Researcher: The target is a Pseudomonas protein containing a DUF3841 domain. Its site combines helices and loops, with aromatic side chains among polar and charged ones. The binder is a nanobody.

Target sequence: MLTNQSSLALTRQKWCDFFADDSGRVTAWTFVPEAILPQILSGEIQECTVDHSEEDPLFRMAYQWMMDCMDESGIAGRKPGQSPWWCWIRTDKDYTKPSNRHGGEGQVLLELSIPANELLMSDFGMWHVPLNYWINAEGEEEEAFEQEIKAAGYSIWADKPLPEPFHSRVQEKWKDVFELEKVNGFTDEFESKSIQGVYWNLRPDIIKGVVEPAVFVDDDDHQEEE

Starting nanobody: QVQLVESGGGSVQAGGSLRLSCAASGSTLSTYIIGWFRQAPGKEREGVAALFADDGFTYYADSVKGRFTVSLDNAKNTVYLQMNSLKPEDTALYYCAASLRRRGGFLAPEAYDYWGQGTQVTVSA

Computed backbone of the complex, before any changes:
């Protein structure tokens, strides 16, 4: 029976189905602090509580927008005050698990098997458009939008978030981050683009194990200059 | 706060390669957005490439896509611009720029707070 799901819910389901294995689960990877790994493995820590309140207000808006998209997409499991966990579905160079360049000092890499109904995937490259409060547009379209804003008496650099109706138009274009087959200057061809995901709960039952990151070697091989 | 110094410019024949470096001091680049810009004589400064140091995202102008690659060496606190298949129209003074603020316009000079003094690239036919 078809439901009256949002367009985003249908898009989420499409891509989760594309990446899911026969059990309806998606393989993914996430870096977590080694210091809290025992609590994660025991299930004592299942919720991400990263607080973006001390960051740039536009940065916080982008993260709140992503959480609103998770709700719109039909993902359940959000609790009050919770931030989502982030993961990689694939990276742009390896089409496999993340390299050591994707992690930080003091982090370990977990391999996950996430139920498809708990995951919202997005384009890593395009995600930087919401993070920077920009329109997902280039060339003449971008120029036309900037001219329209200026003609209305605003500055794209000083008046963020923009007043309505510009704000709503900007956020509607951000939803293209969920259309994984789209290509523009912010992202690569589908076969090579990095794909990230968000989910609410990092439970022991979705953790396959701690794995070694891929080893990244600089394409230019500049080790001799060290 | 952060100071940027470009190097690696020079003269090459069309089809050649150069690697520019942008060494940073006074602050680590690990959370900056770094951009490469260029300005040819009589032309406006234009964005060439941008790199988000925290997660490795890169963005390129259409004119250089596939030919230029931006990268970061955190240990050396240095950003590189690898330029391959150079054309005479790539001739310009090249600048490195940086910002901690996320303001969009990845290739717009207005998005960047700190600038180097530039290094000259000349590509002969």

Modeller: Every structure and every effect on binding discussed here is predicted by computation, not measured. Numbering runs sequentially along each chain, without an antibody scheme. The nanobody's CDR2 loop lies against target Phe124, His128, Glu138 and Phe186, while CDR3 reaches across to Asn132, Trp157 and Lys160. Each mutant is compared with the parent sequence, meaning the best design so far.

Researcher: In CDR2, Asp55 hydrogen-bonds to target His128 and rests against Phe124. What does D55V do?

Modeller: It is predicted to weaken binding greatly, and the mutant has no reliable placement on the target. Valine's side chain cannot hydrogen-bond, so losing the link to the histidine is a likely cause. Asp55 stays.

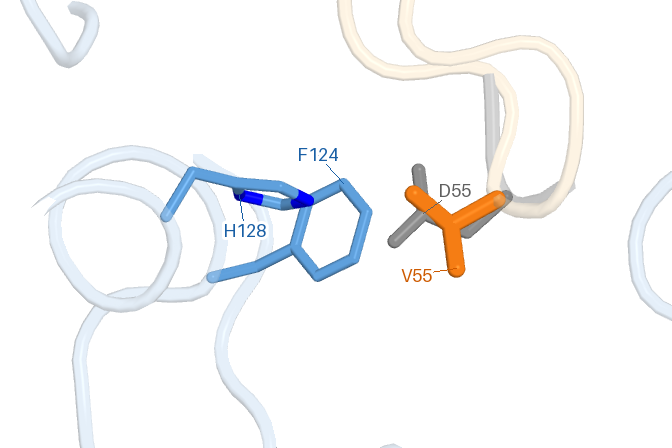
D55V overlaid on the parent pose, with the old side chain gray, the new one orange, and target Phe124 and His128 blue. These views use one predicted model apiece and draw its polar contacts as dashes; some don't hold up in repeat predictions, and the text doesn't count them.

Researcher: What about F57Q with G105Y? Phe57 in CDR2 lies against target Phe124, Gly125 and His128, while Gly105 in CDR3 only grazes target Trp134 and Trp157.

Modeller: This mutant scores far below the parent sequence, and its contacts are uncertain. Glutamine may cover the patch poorly, or tyrosine may crowd a loop shaped around glycine. The pair cannot separate those explanations.

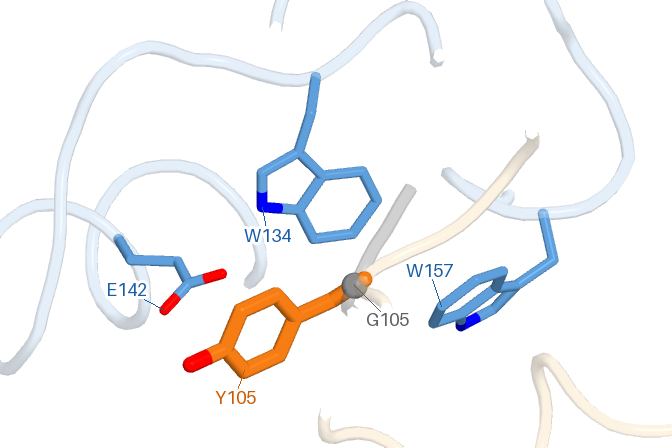
G105Y overlaid on the parent pose, near target Trp134, Glu142 and Trp157.

Researcher: Phe106 in CDR3 sits against target His128, Asn132 and Phe186. Suppose F106Y comes with F57N, which replaces the binder's ring beside target Phe124.

Modeller: The modelled interface deteriorates sharply, leaving no dependable pose. Tyrosine's added hydroxyl could be costly to bury without a partner, though the short, polar asparagine could equally be responsible.

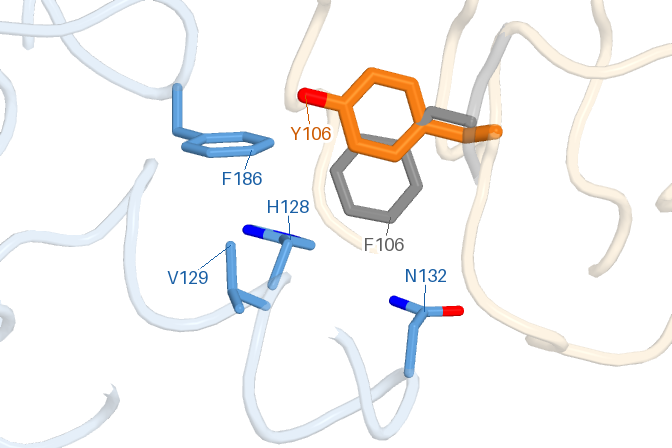
F106Y overlaid on the parent pose, among target His128, Val129, Asn132 and Phe186.

Researcher: And F106Y with D55Y? Both original residues touch target His128, the aspartate through a hydrogen bond.

Modeller: Together they are predicted to destabilize the complex severely. Neither tyrosine can be placed with confidence. Adding bulk at two positions may disturb the fit around the histidine, and the aspartate's carboxylate is lost as well.

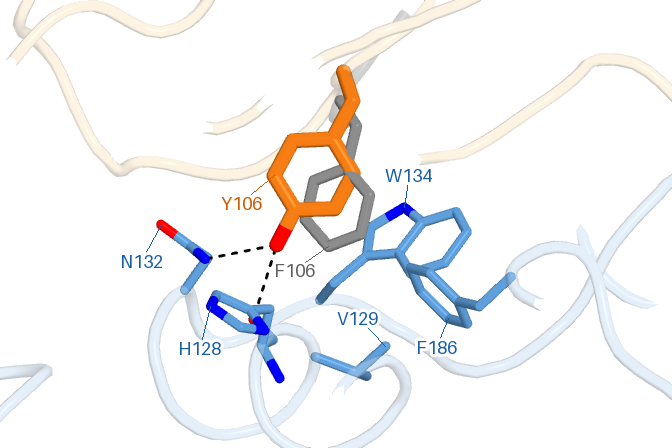
F106Y with target His128, Val129, Asn132, Trp134 and Phe186.

Researcher: Binder Tyr59 hydrogen-bonds to target Glu138 and leans on Gly185 and Phe186. Binder Gly104 makes a backbone-to-backbone hydrogen bond with target Asn132. How do Y59L and G104Y fare?

Modeller: They score far below the parent sequence, with no settled binding arrangement. Leucine lacks the hydroxyl that suits a glutamate partner. Glycine, meanwhile, permits backbone angles and close approaches that other residues resist, so replacing it could disrupt even a backbone bond.

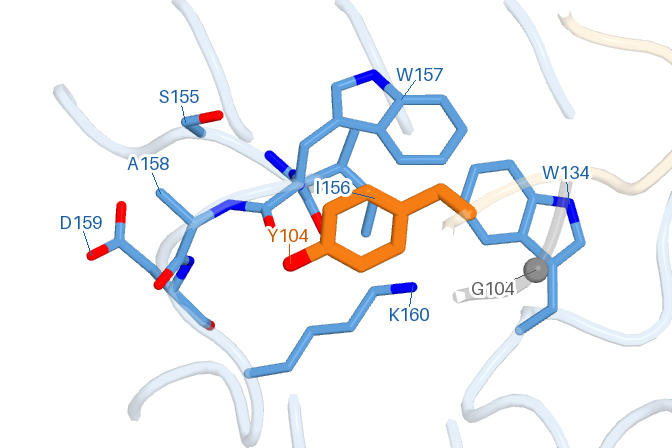
G104Y overlaid on the parent pose, near target Trp134, Ile156, Trp157 and Lys160.

Researcher: Within CDR3, F106L changes the ring beside target His128 and Phe186, and E110D shortens a glutamate lying against target Trp157. What follows?

Modeller: The pair is predicted to weaken binding substantially, and no trustworthy contacts emerge. Leucine is hydrophobic but has no flat aromatic face, while aspartate keeps the charge with less reach. Either might loosen the packing.

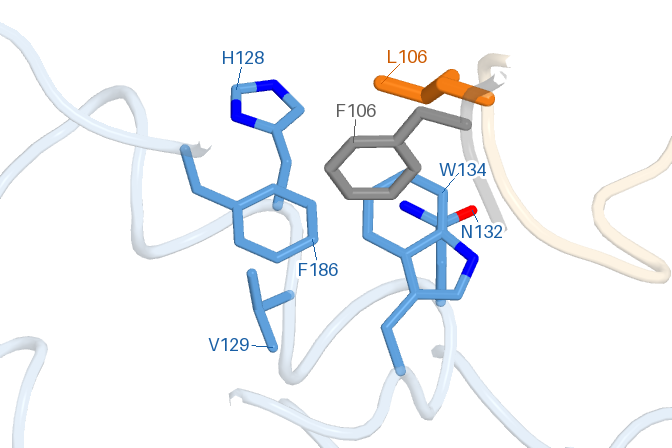
F106L among target His128, Val129, Asn132, Trp134 and Phe186.

Researcher: What does F106V do alone, at that same contact with target His128, Asn132 and Phe186?

Modeller: The modelled interface deteriorates greatly, and the pose becomes uncertain. Here the effect belongs to one mutation. A small, branched side chain probably cannot span the surface that phenylalanine covers, suggesting that hydrophobicity alone is insufficient.

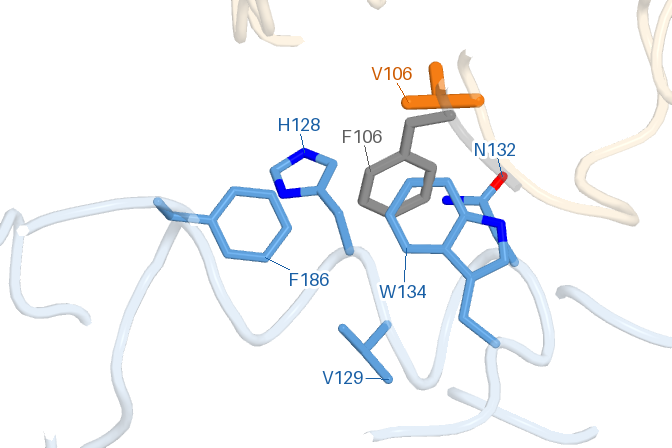
F106V among target His128, Val129, Asn132, Trp134 and Phe186.

Researcher: Consider D55H with G104V, at the binder residues that hydrogen-bond to target His128 and Asn132, respectively.

Modeller: That mutant is predicted to destabilize the complex markedly, with no clear docking position. Histidine can hydrogen-bond, but differs from aspartate in shape and charge. Valine branches close to the backbone and may distort CDR3.

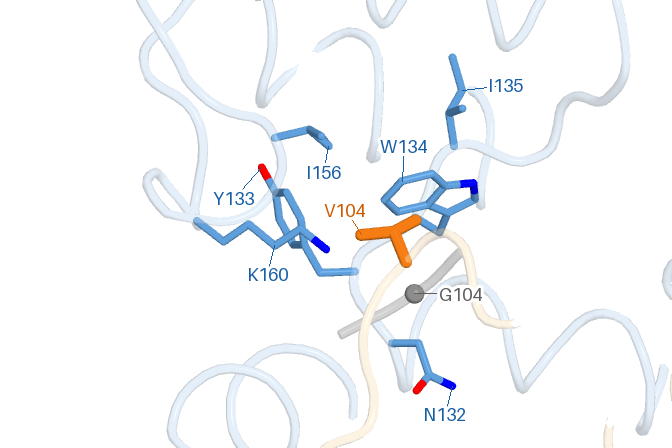
G104V overlaid on the parent pose, near target Asn132, Tyr133, Trp134 and Lys160.

Researcher: How about D55Y with G105K? That replaces the aspartate bonded to target His128 and the glycine skimming target Trp134 and Trp157.

Modeller: It scores far below the parent sequence and cannot be positioned reliably. As with D55V, the lost aspartate could be enough, although fitting a long, charged lysine beside the tryptophans may also carry a cost. The starting nanobody remains the parent sequence.

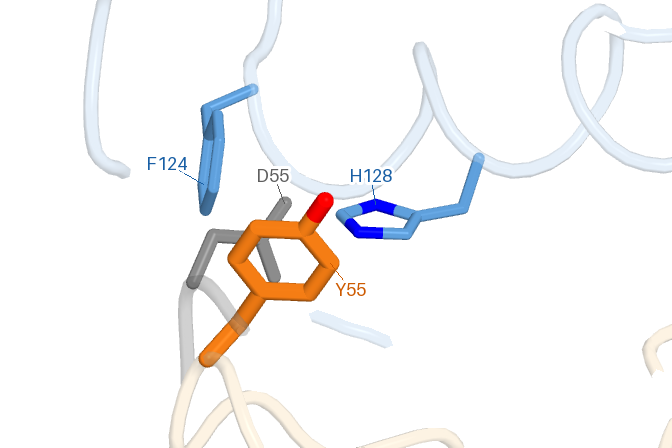
D55Y beside target Phe124 and His128.

Researcher: Binder Glu110 rests against target Trp157. What happens with E110I?

Modeller: The modelled interface improves, and this mutant becomes the parent sequence. Ile110 still contacts Trp157, and a nonpolar side chain plausibly suits the indole ring. There are changes in CDR2 too: Phe52 trades target Asn132 for Phe186, Phe57 gains target Ser194, and Tyr59 gains target Trp134. The benefit may therefore extend beyond the mutated position.

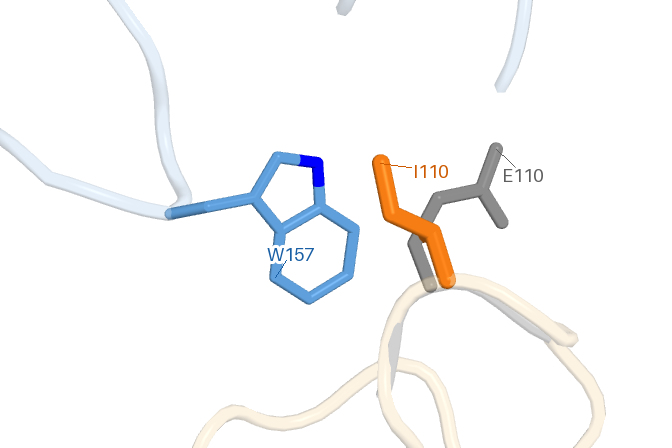
E110I beside target Trp157, with the earlier binder overlaid on the new pose.

Researcher: From there, take Y59R with L107I. Binder Tyr59 now touches target Trp134, Gly185 and Phe186 while bonding to Glu138. Leu107 in CDR3 only brushes that glutamate.

Modeller: These mutations are predicted to weaken binding greatly, leaving the new contacts unresolved. Arginine could in principle pair with glutamate, but may not reproduce the tyrosine ring's packing. Isoleucine's different branching might also disturb CDR3.

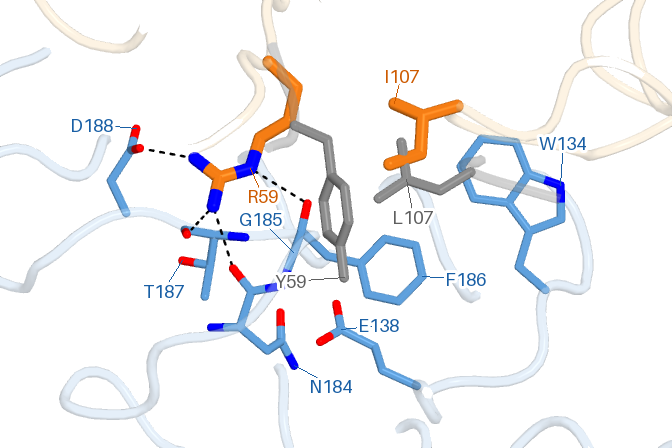
Y59R and L107I with target Trp134, Glu138, Gly185 and Phe186.

Researcher: D55N and Y59Q put amides at the binder positions that hydrogen-bond to target His128 and Glu138. How does that compare?

Modeller: The modelled interface deteriorates severely, with no convincing pose. Both amides can form hydrogen bonds, so that ability alone seems inadequate. The aspartate's charge, the tyrosine's ring and reach, or both may matter.

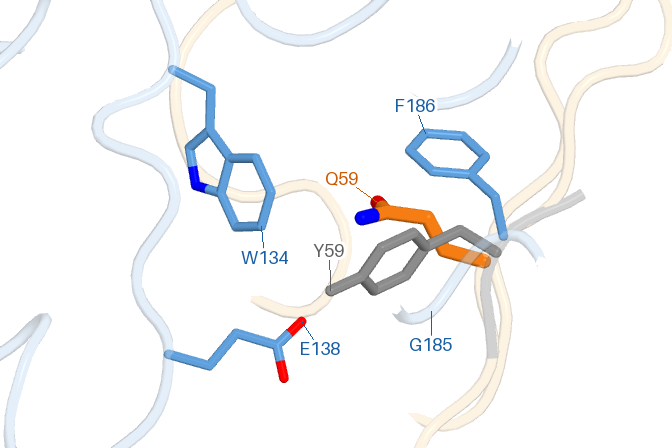
Y59Q overlaid on the parent pose, near target Trp134, Glu138, Gly185 and Phe186.

Researcher: What about F57Q with R102E? Binder Phe57 contacts target Phe124, Gly125, His128 and Ser194, and Arg102 in CDR3 lies against target Phe59 and Asn132.

Modeller: The mutant scores far below the parent sequence, and its placement is doubtful. Arginine often sits well against aromatic rings, so a shorter side chain of opposite charge may suit target Phe59 poorly. F57Q again has a companion, which leaves its own share unknown.

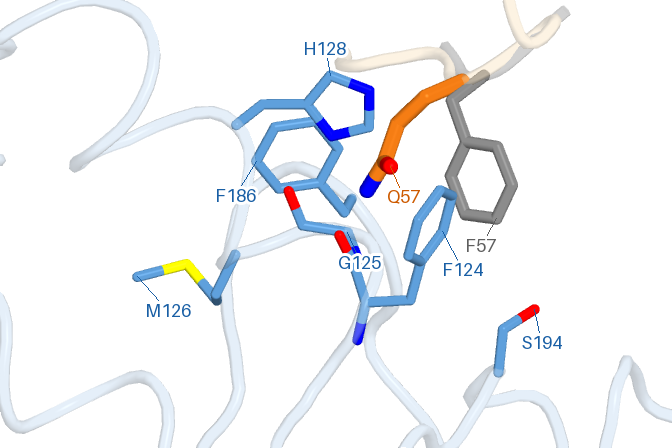
F57Q overlaid on the parent pose, near target Phe124, Gly125, His128 and Ser194.

Researcher: Suppose that same ring beside target Phe124 and His128 changes through F57T, together with A108Q. Ala108 in CDR3 has no consistent target contact in this parent sequence.

Modeller: The combination is predicted to stabilize the complex, and both mutations carry forward. Thr57 sits against target His128 and Phe186, while Gln108 hydrogen-bonds to target Glu142 and touches Trp157. Binder Phe52 loses its contact with Phe186. Glutamine's longer reach may supply the gain, but neither mutation is isolated. Position 57 evidently can do without a ring in this setting.

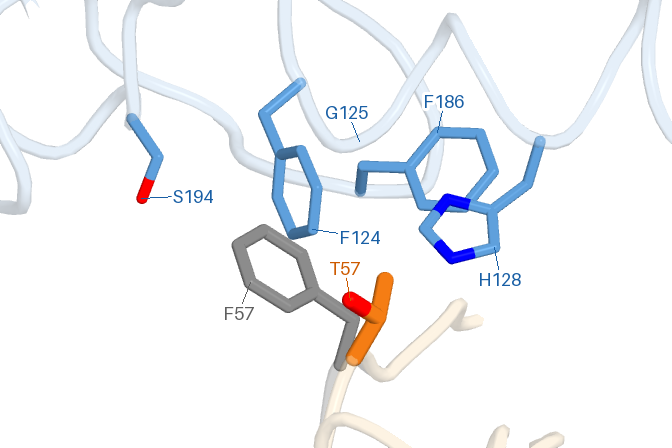
F57T with target Phe124, Gly125, His128, Phe186 and Ser194.

Researcher: And R102S with G104T? The arginine touches target Phe59 and Asn132, and the glycine bonds to that asparagine's backbone.

Modeller: They are predicted to weaken binding sharply, with no well-defined arrangement. Serine probably cannot cover the surface that arginine does, and branched threonine may strain the loop. Every Gly104 replacement so far fares poorly, though always alongside another mutation.

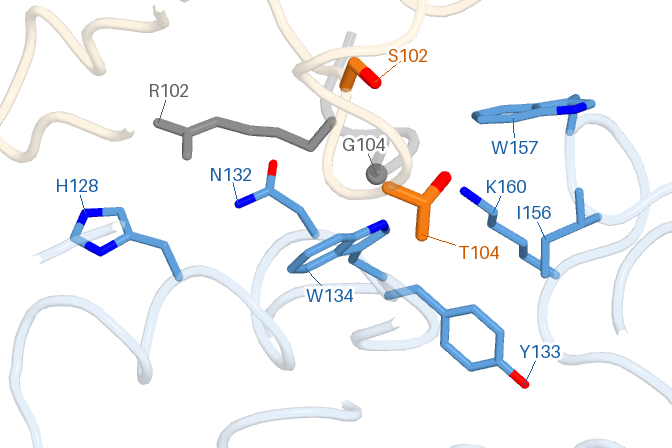
R102S and G104T overlaid on the parent pose, near target Asn132, Trp134 and Lys160.

Researcher: Binder Gln108 bonds to target Glu142, and both it and binder Ile110 touch target Trp157. What do Q108Y and the reversion I110E do?

Modeller: This mutant scores above the parent sequence and replaces it. Tyr108 lies against target Trp134, Glu142 and Trp157, without the glutamine's hydrogen bond, and Glu110 keeps contact with Trp157. The pose shifts, and binder Tyr59 and Phe106 lose contact with Trp134. A broad ring beside the tryptophans plausibly compensates, but the pair does not reveal whether restoring glutamate helps or is merely tolerated.

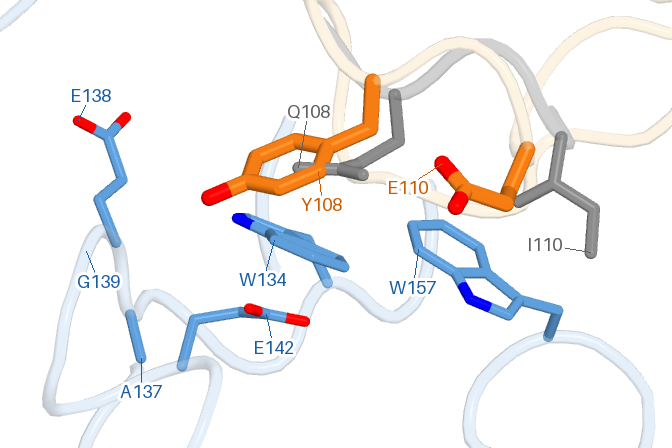
Q108Y and I110E with target Trp134, Glu138, Glu142 and Trp157.

Researcher: What about Y59R with E110N? Binder Tyr59 still bonds to target Glu138 and touches Gly185 and Phe186, while binder Glu110 meets target Trp157.

Modeller: The modelled interface deteriorates greatly, giving no credible pose, and neither mutation is kept. Y59R recurring in a poor mutant casts suspicion on the loss of tyrosine, although the shorter asparagine might also pack less well against the tryptophan.

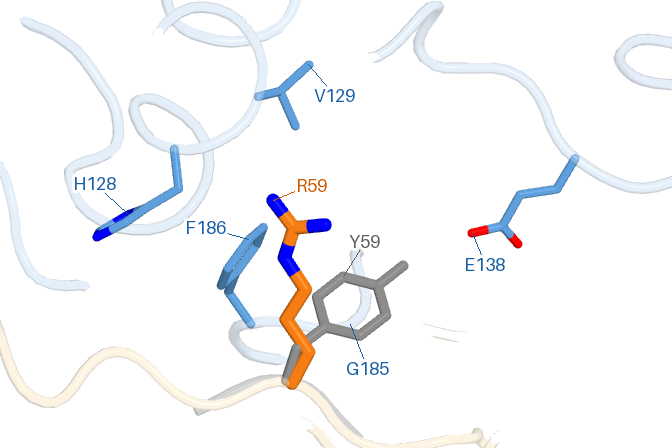
Y59R overlaid on the parent pose, near target His128, Glu138, Gly185 and Phe186.

Researcher: Which design is best overall?

Modeller: The one carrying F57T and A108Y relative to the start, with position 110 back at glutamate. It scores far above the starting nanobody, and its interface is predicted with confidence. Its framework also takes part: Tyr60 and Lys65 hydrogen-bond to the backbones of target Gly185 and Asn184, respectively, and Thr69 touches target Gln223.

Final nanobody: QVQLVESGGGSVQAGGSLRLSCAASGSTLSTYIIGWFRQAPGKEREGVAALFADDGTTYYADSVKGRFTVSLDNAKNTVYLQMNSLKPEDTALYYCAASLRRRGGFLYPEAYDYWGQGTQVTVSA

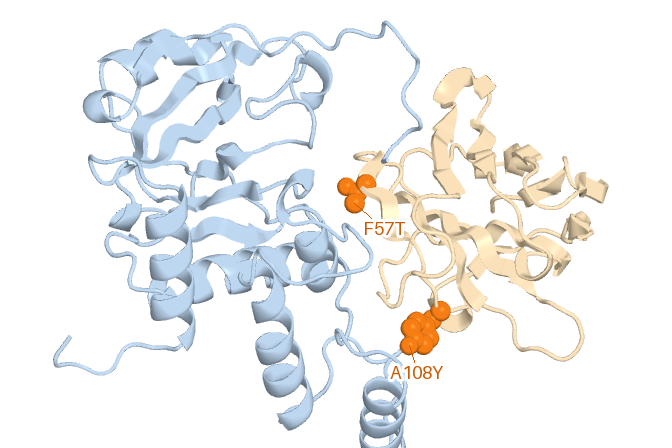
The whole final complex, with the target pale blue, the binder pale orange, and the side chains changed by F57T and A108Y as orange spheres.

Researcher: What does this target want from a binder?

Modeller: The predictions favor aromatic packing supported by well-placed hydrogen bonds. The clearest cases, backed by single mutations, are binder Asp55, whose carboxylate meets target His128, and binder Phe106, whose ring lies against target His128, Val129, Asn132 and Phe186. Paired mutations suggest also keeping Tyr59 for target Glu138 and Phe186, Arg102 for target Phe59, and Gly104 for the backbone bond to target Asn132.

There is more freedom elsewhere on the binder. The predictions favor designs with a larger side chain at 108, particularly tyrosine against target Trp134 and Trp157. Position 57 accepts phenylalanine or threonine. Position 110 accepts glutamate or isoleucine, with isoleucine preferred in the starting background.

They argue against valine at 55 or 106. Less directly, they disfavor the other replacements tried at those positions, amides at 57, and bulky residues in place of the CDR3 glycines at 104 and 105.